# Reading an antibody interface with a DUF3368 protein

The target, a DUF3368 domain-containing protein from Lachnospiraceae: MIVVSDTTPLISLLKIKRVDLLKELFGEVLIPQAVFDELTSDKRFQVEADQICQKEFIFVKRVNVPESVNILKRATGLDQGESEAIVLTDELKADILLMDEARGRNVSAQMGLSIMGTIGK

The starting antibody Fv: VH: QVQLVQSGAEVKKPGASVKVSCKAFGYTFDRLFLHWVRQAPGQGLEWVGWIALNGGKAKYAQKFQGRVTMTRDTSISTAYMELSRLRSDDTAVYYCARPPEGGPPSTLAVWGQGTMVTVSS VL: DIQMTQSPSSVSASVGDRVTIACRASQDISSSLNWYQQRPGKAPQLLIYAADKLESGVPSRFSGSGSGTDFTLTINSLQPEDFATYYCQQFKGWPWTFGGGTKLEIK

Computed backbone of the complex, before any changes:
Amino acid sequence: MIVVSDTTPLISLLKIKRVDLLKELFGEVLIPQAVFDELTSDKRFQVEADQICQKEFIFVKRVNVPESVNILKRATGLDQGESEAIVLTDELKADILLMDEARGRNVSAQMGLSIMGTIGK
Amino acid sequence: QVQLVQSGAEVKKPGASVKVSCKAFGYTFDRLFLHWVRQAPGQGLEWVGWIALNGGKAKYAQKFQGRVTMTRDTSISTAYMELSRLRSDDTAVYYCARPPEGGPPSTLAVWGQGTMVTVSS
Amino acid sequence: DIQMTQSPSSVSASVGDRVTIACRASQDISSSLNWYQQRPGKAPQLLIYAADKLESGVPSRFSGSGSGTDFTLTINSLQPEDFATYYCQQFKGWPWTFGGGTKLEIK
Repeated sequence: MIVVSDTTPLISLLKIKRVDLLKELFGEVLIPQAVFDELTSDKRFQVEADQICQKEFIFVKRVNVPESVNILKRATGLDQGESEAIVLTDELKADILLMDEARGRNVSAQMGLSIMGTIGK
Repeated sequence: QVQLVQSGAEVKKPGASVKVSCKAFGYTFDRLFLHWVRQAPGQGLEWVGWIALNGGKAKYAQKFQGRVTMTRDTSISTAYMELSRLRSDDTAVYYCARPPEGGPPSTLAVWGQGTMVTVSS
Repeated sequence: DIQMTQSPSSVSASVGDRVTIACRASQDISSSLNWYQQRPGKAPQLLIYAADKLESGVPSRFSGSGSGTDFTLTINSLQPEDFATYYCQQFKGWPWTFGGGTKLEIK
């Protein structure tokens, strides 16, 4: 099973100490380079970023065709992380994209991607 | 291919400081973390700390806290480790190392050649 | 800090032998363990990550196993180029820590 995650679902689970649930459900989780960069450069997420390097089931992947990301950003207004997550999901023919943000979910659904949000309120 | 090339060997007296450089060649420098690991002659490996290359934040092992400073200059793809108030037991080979691009951030897949730092009277 | 204990500290073996190297963590680290090979005078090289995953380009005679606190590196059909020191390393907690190493000598 190939699972790609955007920033928000990952952060939500890291904050409540339930990120290991992703290992239990999916085994391995891929995050785009832009998601990793966002987590590691933002002071608000320092604790969460430290946790990422401690999880054996989380892998960073680059998109193969960066131009697809640029096109998607211009067409949709999504940020770099969201756009990379969508493009990477499409490139890998991933089974699931974890995404909570409404615009990103809508774009992903229009592209025929399988989307899941985080469990919780 | 990413390669890490370190500065040459250094001989220092106790109480001095040393600054070791690590220059990256290949794809993207300012993504992921760069780690510093040392090895005293005939001894095992010891983690010194890491720096987030994108944001410049560093984290150090407790025993080096207050004596080590890790920095980087993204314009020349170079990271630095400075160790102050040197003692004879700081004599070691100092390695820079990093995860692979688009791979597990929990690994040290790419290593520099090492920099011998000798501290003697 | 999570302490990593390797055994044995050294081993002598012949080409073609099967060698196992043990690594024990002072607390449960799940599968958050890597193995490195270091040849004399060279930087370490990653062999195994996440306890049992083979790094690209590493020969299939290398394998890793274990979870929790007890881990094993196995070399099947030892080759002359396997003369090196082997280190385990945990990434469950900060600081990252290495085992003391196991020196493999080829008879």

Numbering is sequential along each chain. Antibody residues are marked VH or VL; all others belong to the target.

The site includes helical surfaces bearing Phe36, Asp37, Thr40, Asp50, Cys53 and Gln54, a loop with Glu56, and a strand with Phe59 and Val60. Initially, VH Leu32 and VH Phe33 rest against Phe36, CDR-H3 meets the strand, and VL engages Gln54 and Glu56. Every structure and binding effect here comes from computation, not experiment.

## CDR-L3, CDR-H1 and CDR-H3 against the helices

Step 1. What does VL Trp94→Gly do to complex formation?

Prediction: Complex formation is strongly disfavoured, so the start remains the running best. The CDR-L3 tryptophan only grazes Asp50, Cys53 and Gln54, yet with glycine the antibody cannot be placed reliably. Such light contacts hardly explain the loss; the ring may also support the loop's shape.

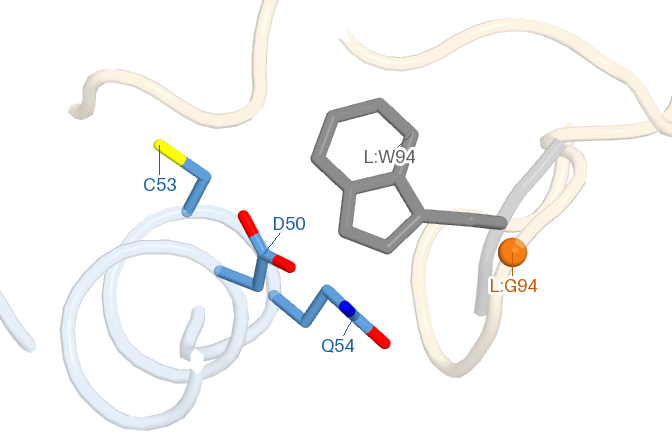
VL Trp94→Gly beside Asp50, Cys53 and Gln54, with the old side chain gray, the new residue orange and target residues blue. These views use one predicted model apiece and draw its polar contacts as dashes; the text follows the consensus of the predictions, so the two can differ.

Step 2. Up, down or flat: binding after VH Arg31→Glu/Ser106→Pro?

Prediction: Up, and both mutations enter the running best. VH Arg31 packs against Gln33 and forms a salt bridge with Asp37, whereas glutamate only brushes Gln33, Val60 and Arg62. VH Ser106 scarcely reaches Cys53, while proline lies along Cys53 through Glu56.

The pose shifts. VH Asp30 replaces VH Glu101 as the partner of Arg62, VH Leu32 reaches Val60, and VH Asn54 trades Ser41 packing for a hydrogen bond to Asp37. VH Gly103 loses its backbone bond to Val60. Neither mutation can be credited alone.

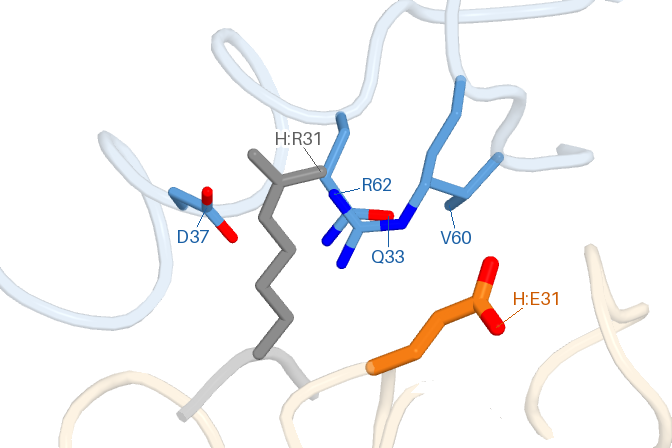
VH Arg31→Glu with Gln33, Asp37, Val60 and Arg62.

Step 3. Does VH His35→Gln/Pro106→Asp bind less or more avidly than the running best?

Prediction: Far less avidly. VH His35 skims Cys53 and VH Pro106 covers Cys53 through Glu56, but the variant has no dependable pose. Aspartate may sacrifice packing and repel Glu56, though the two mutations' effects are not separated.

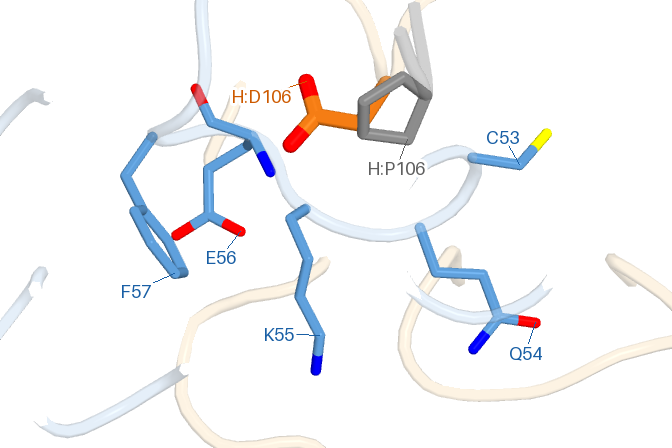
VH Pro106→Asp laid onto the earlier pose, beside Cys53 through Phe57.

## CDR-H2 near Asp42

Step 4. Which bin fits VH Lys57→Glu: stronger binder, weaker binder or no change?

Prediction: Weaker binder. Lysine hydrogen-bonds to the Asp42 backbone and leans on Gln46. Glutamate keeps no consistent target contact, and the pose changes. A carboxylate cannot donate that hydrogen bond and plausibly suits this acidic neighbourhood poorly.

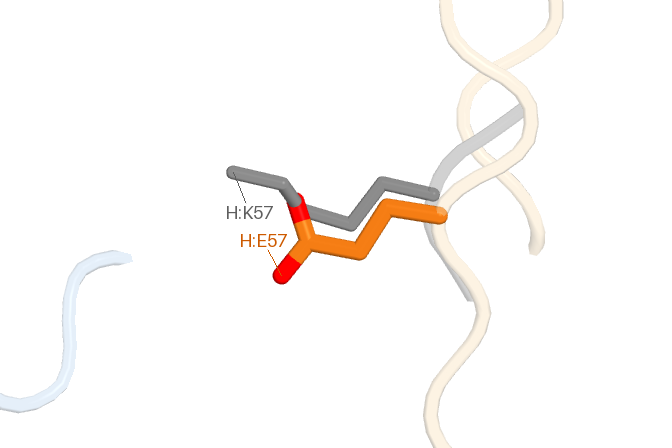
VH Lys57→Glu with the old binder laid onto the new pose and no target residue close enough to draw.

## CDR-H3 and CDR-H1 between helices and strand

Step 5. How does VH Gly103→Phe affect complex formation?

Prediction: It is heavily disfavoured. Glycine makes only glancing contact with Phe59, and phenylalanine leaves the docking uncertain. Although hydrophobic residues lie nearby, the loop probably lacks room for a ring or needs glycine's backbone freedom.

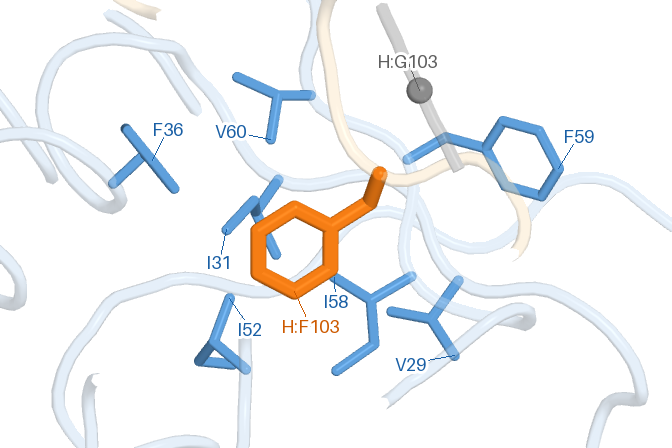
VH Gly103→Phe laid onto the earlier pose, near Phe36, Ile52, Ile58, Phe59 and Val60.

Step 6. Is binding up, down or flat after VH Leu32→Ile/Gly102→Leu?

Prediction: Sharply down. In the running best, VH Leu32 sits against Phe36 and Val60, and VH Gly102 shares a backbone hydrogen bond with Val60. No trustworthy arrangement emerges for the variant. A side chain at VH 102 may obstruct that close approach, but either mutation could contribute.

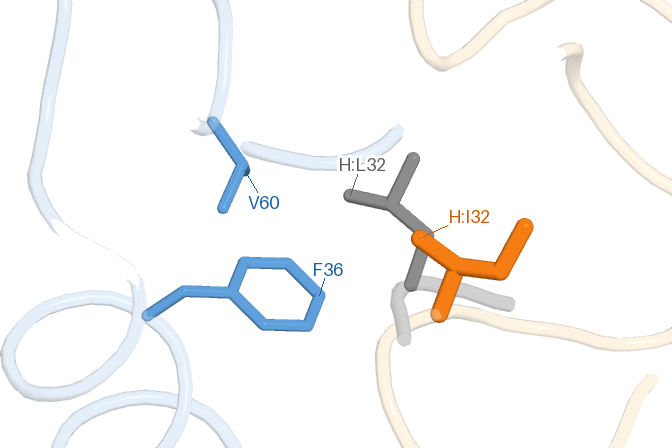
VH Leu32→Ile with Phe36 and Val60.

Step 7. Would you expect VH Gly103→Asp to bind less or more avidly?

Prediction: Much less avidly. The faint Phe59 contact again gives way to an unresolved pose. Since both an aromatic and a small acidic residue fare badly, the likely requirement is glycine's size or flexibility.

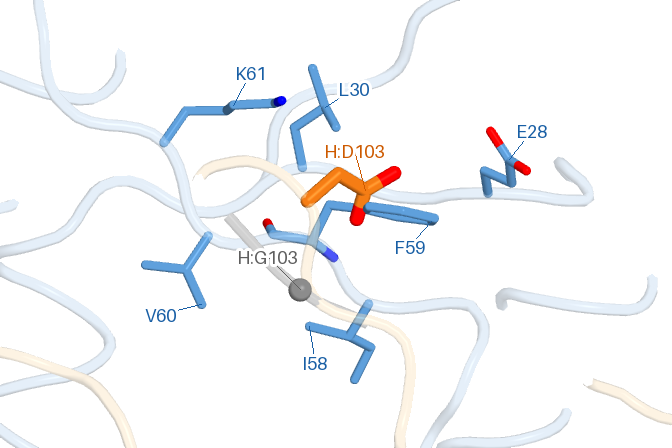
VH Gly103→Asp laid onto the earlier pose, near Glu28, Leu30 and Ile58 through Lys61.

Step 8. Stronger binder, weaker binder or no change: where does VH Leu32→Ile alone belong?

Prediction: Weaker binder. Isoleucine keeps Phe36 but loses Val60, and the backbone bond between VH Gly102 and Val60 disappears. A new hydrogen bond from the VH Glu31 backbone to Gln33 does not compensate. Branching nearer the backbone seems less suited to spanning helix and strand. The larger loss in step 6 suggests that VH Gly102→Leu adds its own harm.

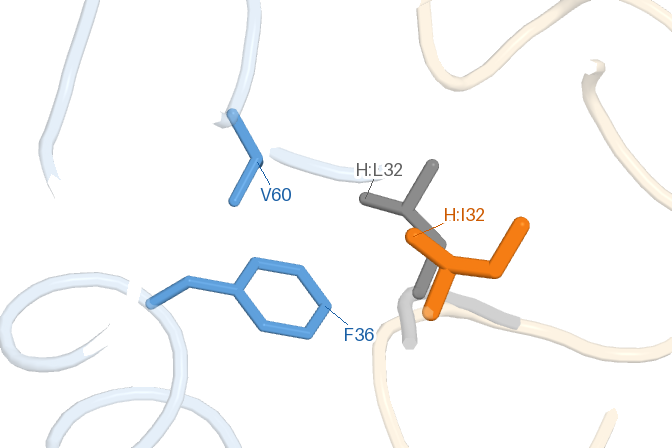
VH Leu32→Ile beside Phe36 and Val60.

Step 9. What happens to complex formation with VH Gly102→Lys?

Prediction: It is strongly disfavoured. Glycine pairs with the Val60 backbone, while lysine yields no convincing placement. Together with step 6, this suggests that bulky side chains do not fit here.

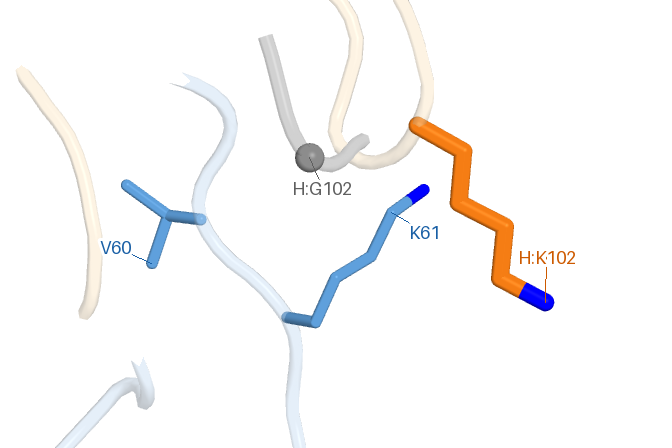
VH Gly102→Lys laid onto the earlier pose, beside Val60 and Lys61.

Step 10. Does VH Pro106→Phe send binding up or down, or leave it flat?

Prediction: Far down, leaving the step 2 design as the running best. Proline fits against Cys53 through Glu56; the phenylalanine variant cannot be positioned with confidence. Proline's compact, rigid ring may offer a shape that neither phenylalanine nor aspartate reproduces.

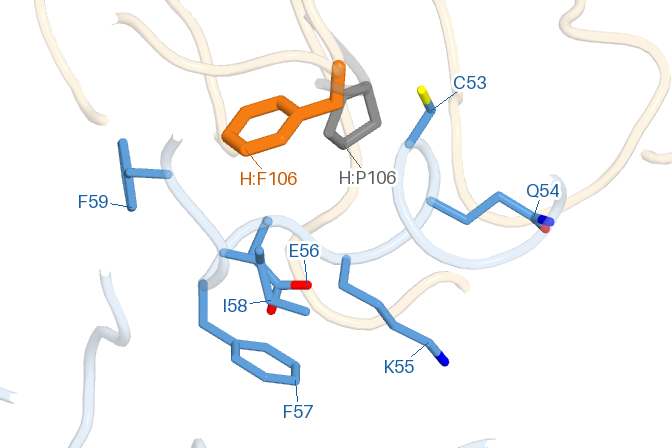
VH Pro106→Phe with Cys53 through Phe59.

Step 11. Will VH Pro105→Leu bind less or more avidly than the running best?

Prediction: More avidly, and the mutation is kept. Proline rests on Cys53, whereas leucine reaches Ile52, although VL Trp96 loses its Cys53 packing. The longer aliphatic side chain probably fills this hydrophobic patch better.

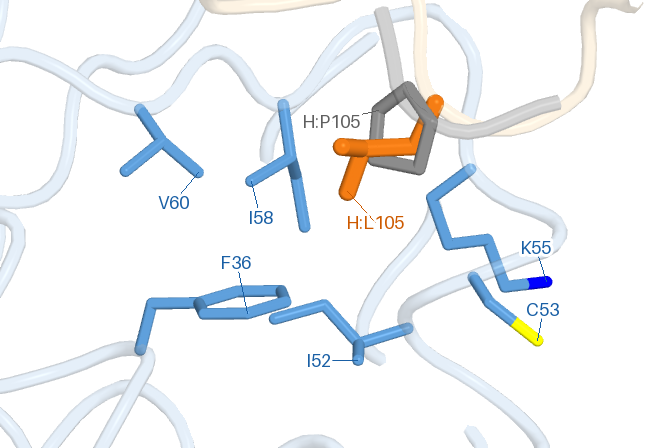
VH Pro105→Leu among Phe36, Ile52, Cys53, Lys55, Ile58 and Val60.

## CDR-H2 around Thr40

Step 12. How would you sort VH Lys57→Thr: stronger binder, weaker binder or no change?

Prediction: Stronger binder, and the new running best. By now, lysine only brushes Gln46. Threonine nestles against Thr40 and hydrogen-bonds to its backbone through both main chain and side chain. VH Trp50 gains packing with Ala49, VH Ala52 meets Thr40, and the VH Ala58 backbone bonds to Gln46. A short, neutral, polar residue apparently lets CDR-H2 settle closer than lysine or glutamate does.

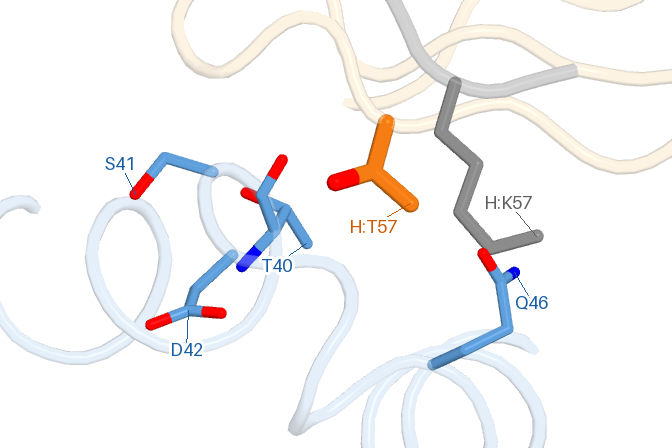
VH Lys57→Thr with Thr40, Ser41, Asp42 and Gln46.

Step 13. What effect does VH Gly55→Val have on complex formation?

Prediction: It is greatly disfavoured. Valine presses against Thr40 and Ser41, which glycine merely skims. VH Asn54 gains a hydrogen bond to Thr40, and VH Leu105 adds Cys53 and Val60. However, VH Trp50 loses Ala49 and Asp50, and VH Ala52 loses Thr40. The added bulk may wedge the rest of CDR-H2 away, so new contacts need not mean a better fit.

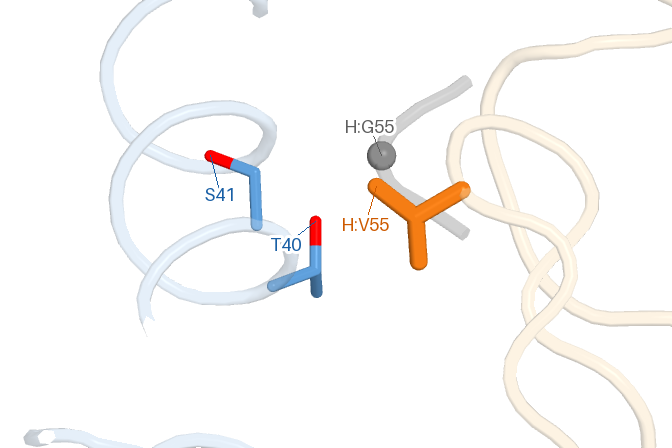
VH Gly55→Val with Thr40 and Ser41.

## CDR-H3 over Glu56 and Phe59

Step 14. Up, down or flat: binding after VH Pro104→Asn?

Prediction: Down. Proline lies against Glu56 and Phe59; asparagine retains only Phe59. VH Gly102 loses its Val60 backbone bond, and VH Trp50 leaves Cys53. Gains between VH Thr28 and Arg62, VH Leu105 and Val60, and VL Trp96 and Gln54 do not offset this. Proline may hold the loop in register with the strand.

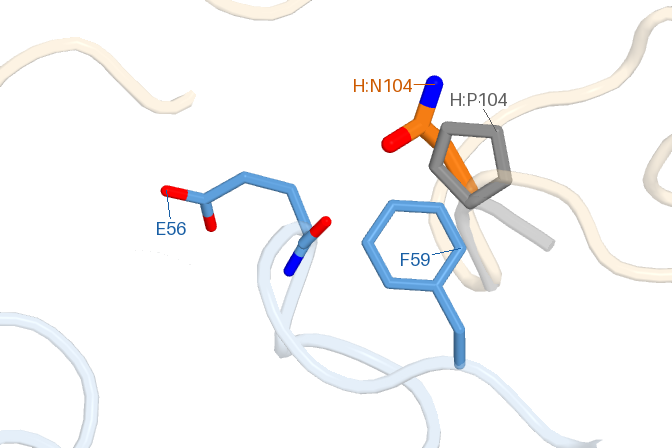
VH Pro104→Asn with Glu56 and Phe59.

## The whole interface

The overall best is the step 12 design, carrying VH Arg31→Glu/Lys57→Thr/Pro105→Leu/Ser106→Pro. It is predicted to bind far better than the start, through a confidently modelled interface.

Its sequence: VH: QVQLVQSGAEVKKPGASVKVSCKAFGYTFDELFLHWVRQAPGQGLEWVGWIALNGGTAKYAQKFQGRVTMTRDTSISTAYMELSRLRSDDTAVYYCARPPEGGPLPTLAVWGQGTMVTVSS VL: DIQMTQSPSSVSASVGDRVTIACRASQDISSSLNWYQQRPGKAPQLLIYAADKLESGVPSRFSGSGSGTDFTLTINSLQPEDFATYYCQQFKGWPWTFGGGTKLEIK

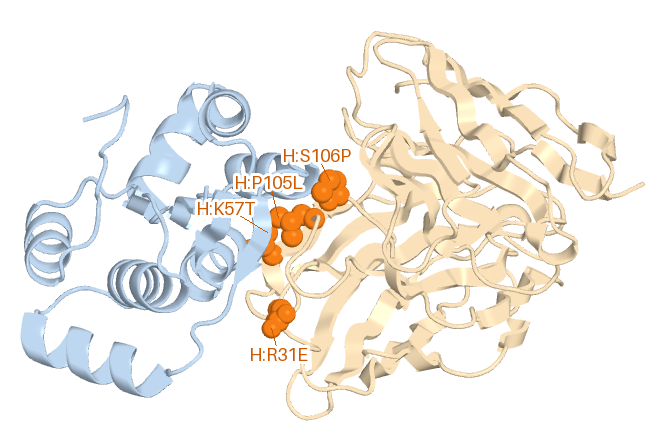
The final complex, with the target pale blue, the binder pale orange and side chains that differ from the start as orange spheres.

The predictions favour a hydrophobic centre, with VH Leu32, VH Phe33 and VH Leu105 around Phe36, and VH Trp50 and VL Trp94 against Asp50 and Cys53. In CDR-H3, they favour glycines at VH 102 and 103 beside the strand, with backbone pairing to Val60, and prolines at VH 104 and 106 against Glu56. Around this centre, the preferred design has a small hydrogen-bonding residue, VH Thr57, at Thr40. Complementary charges complete it: VH Asp30 and VH Glu31 both pair with Arg62 in the final model, and VH Lys59 pairs with Asp50.

The predictions argue against adding side chains at VH 55, 102 or 103, placing an acid at VH 57, branching near the backbone at VH 32, replacing the prolines at VH 104 and 106, or removing the ring of VL Trp94.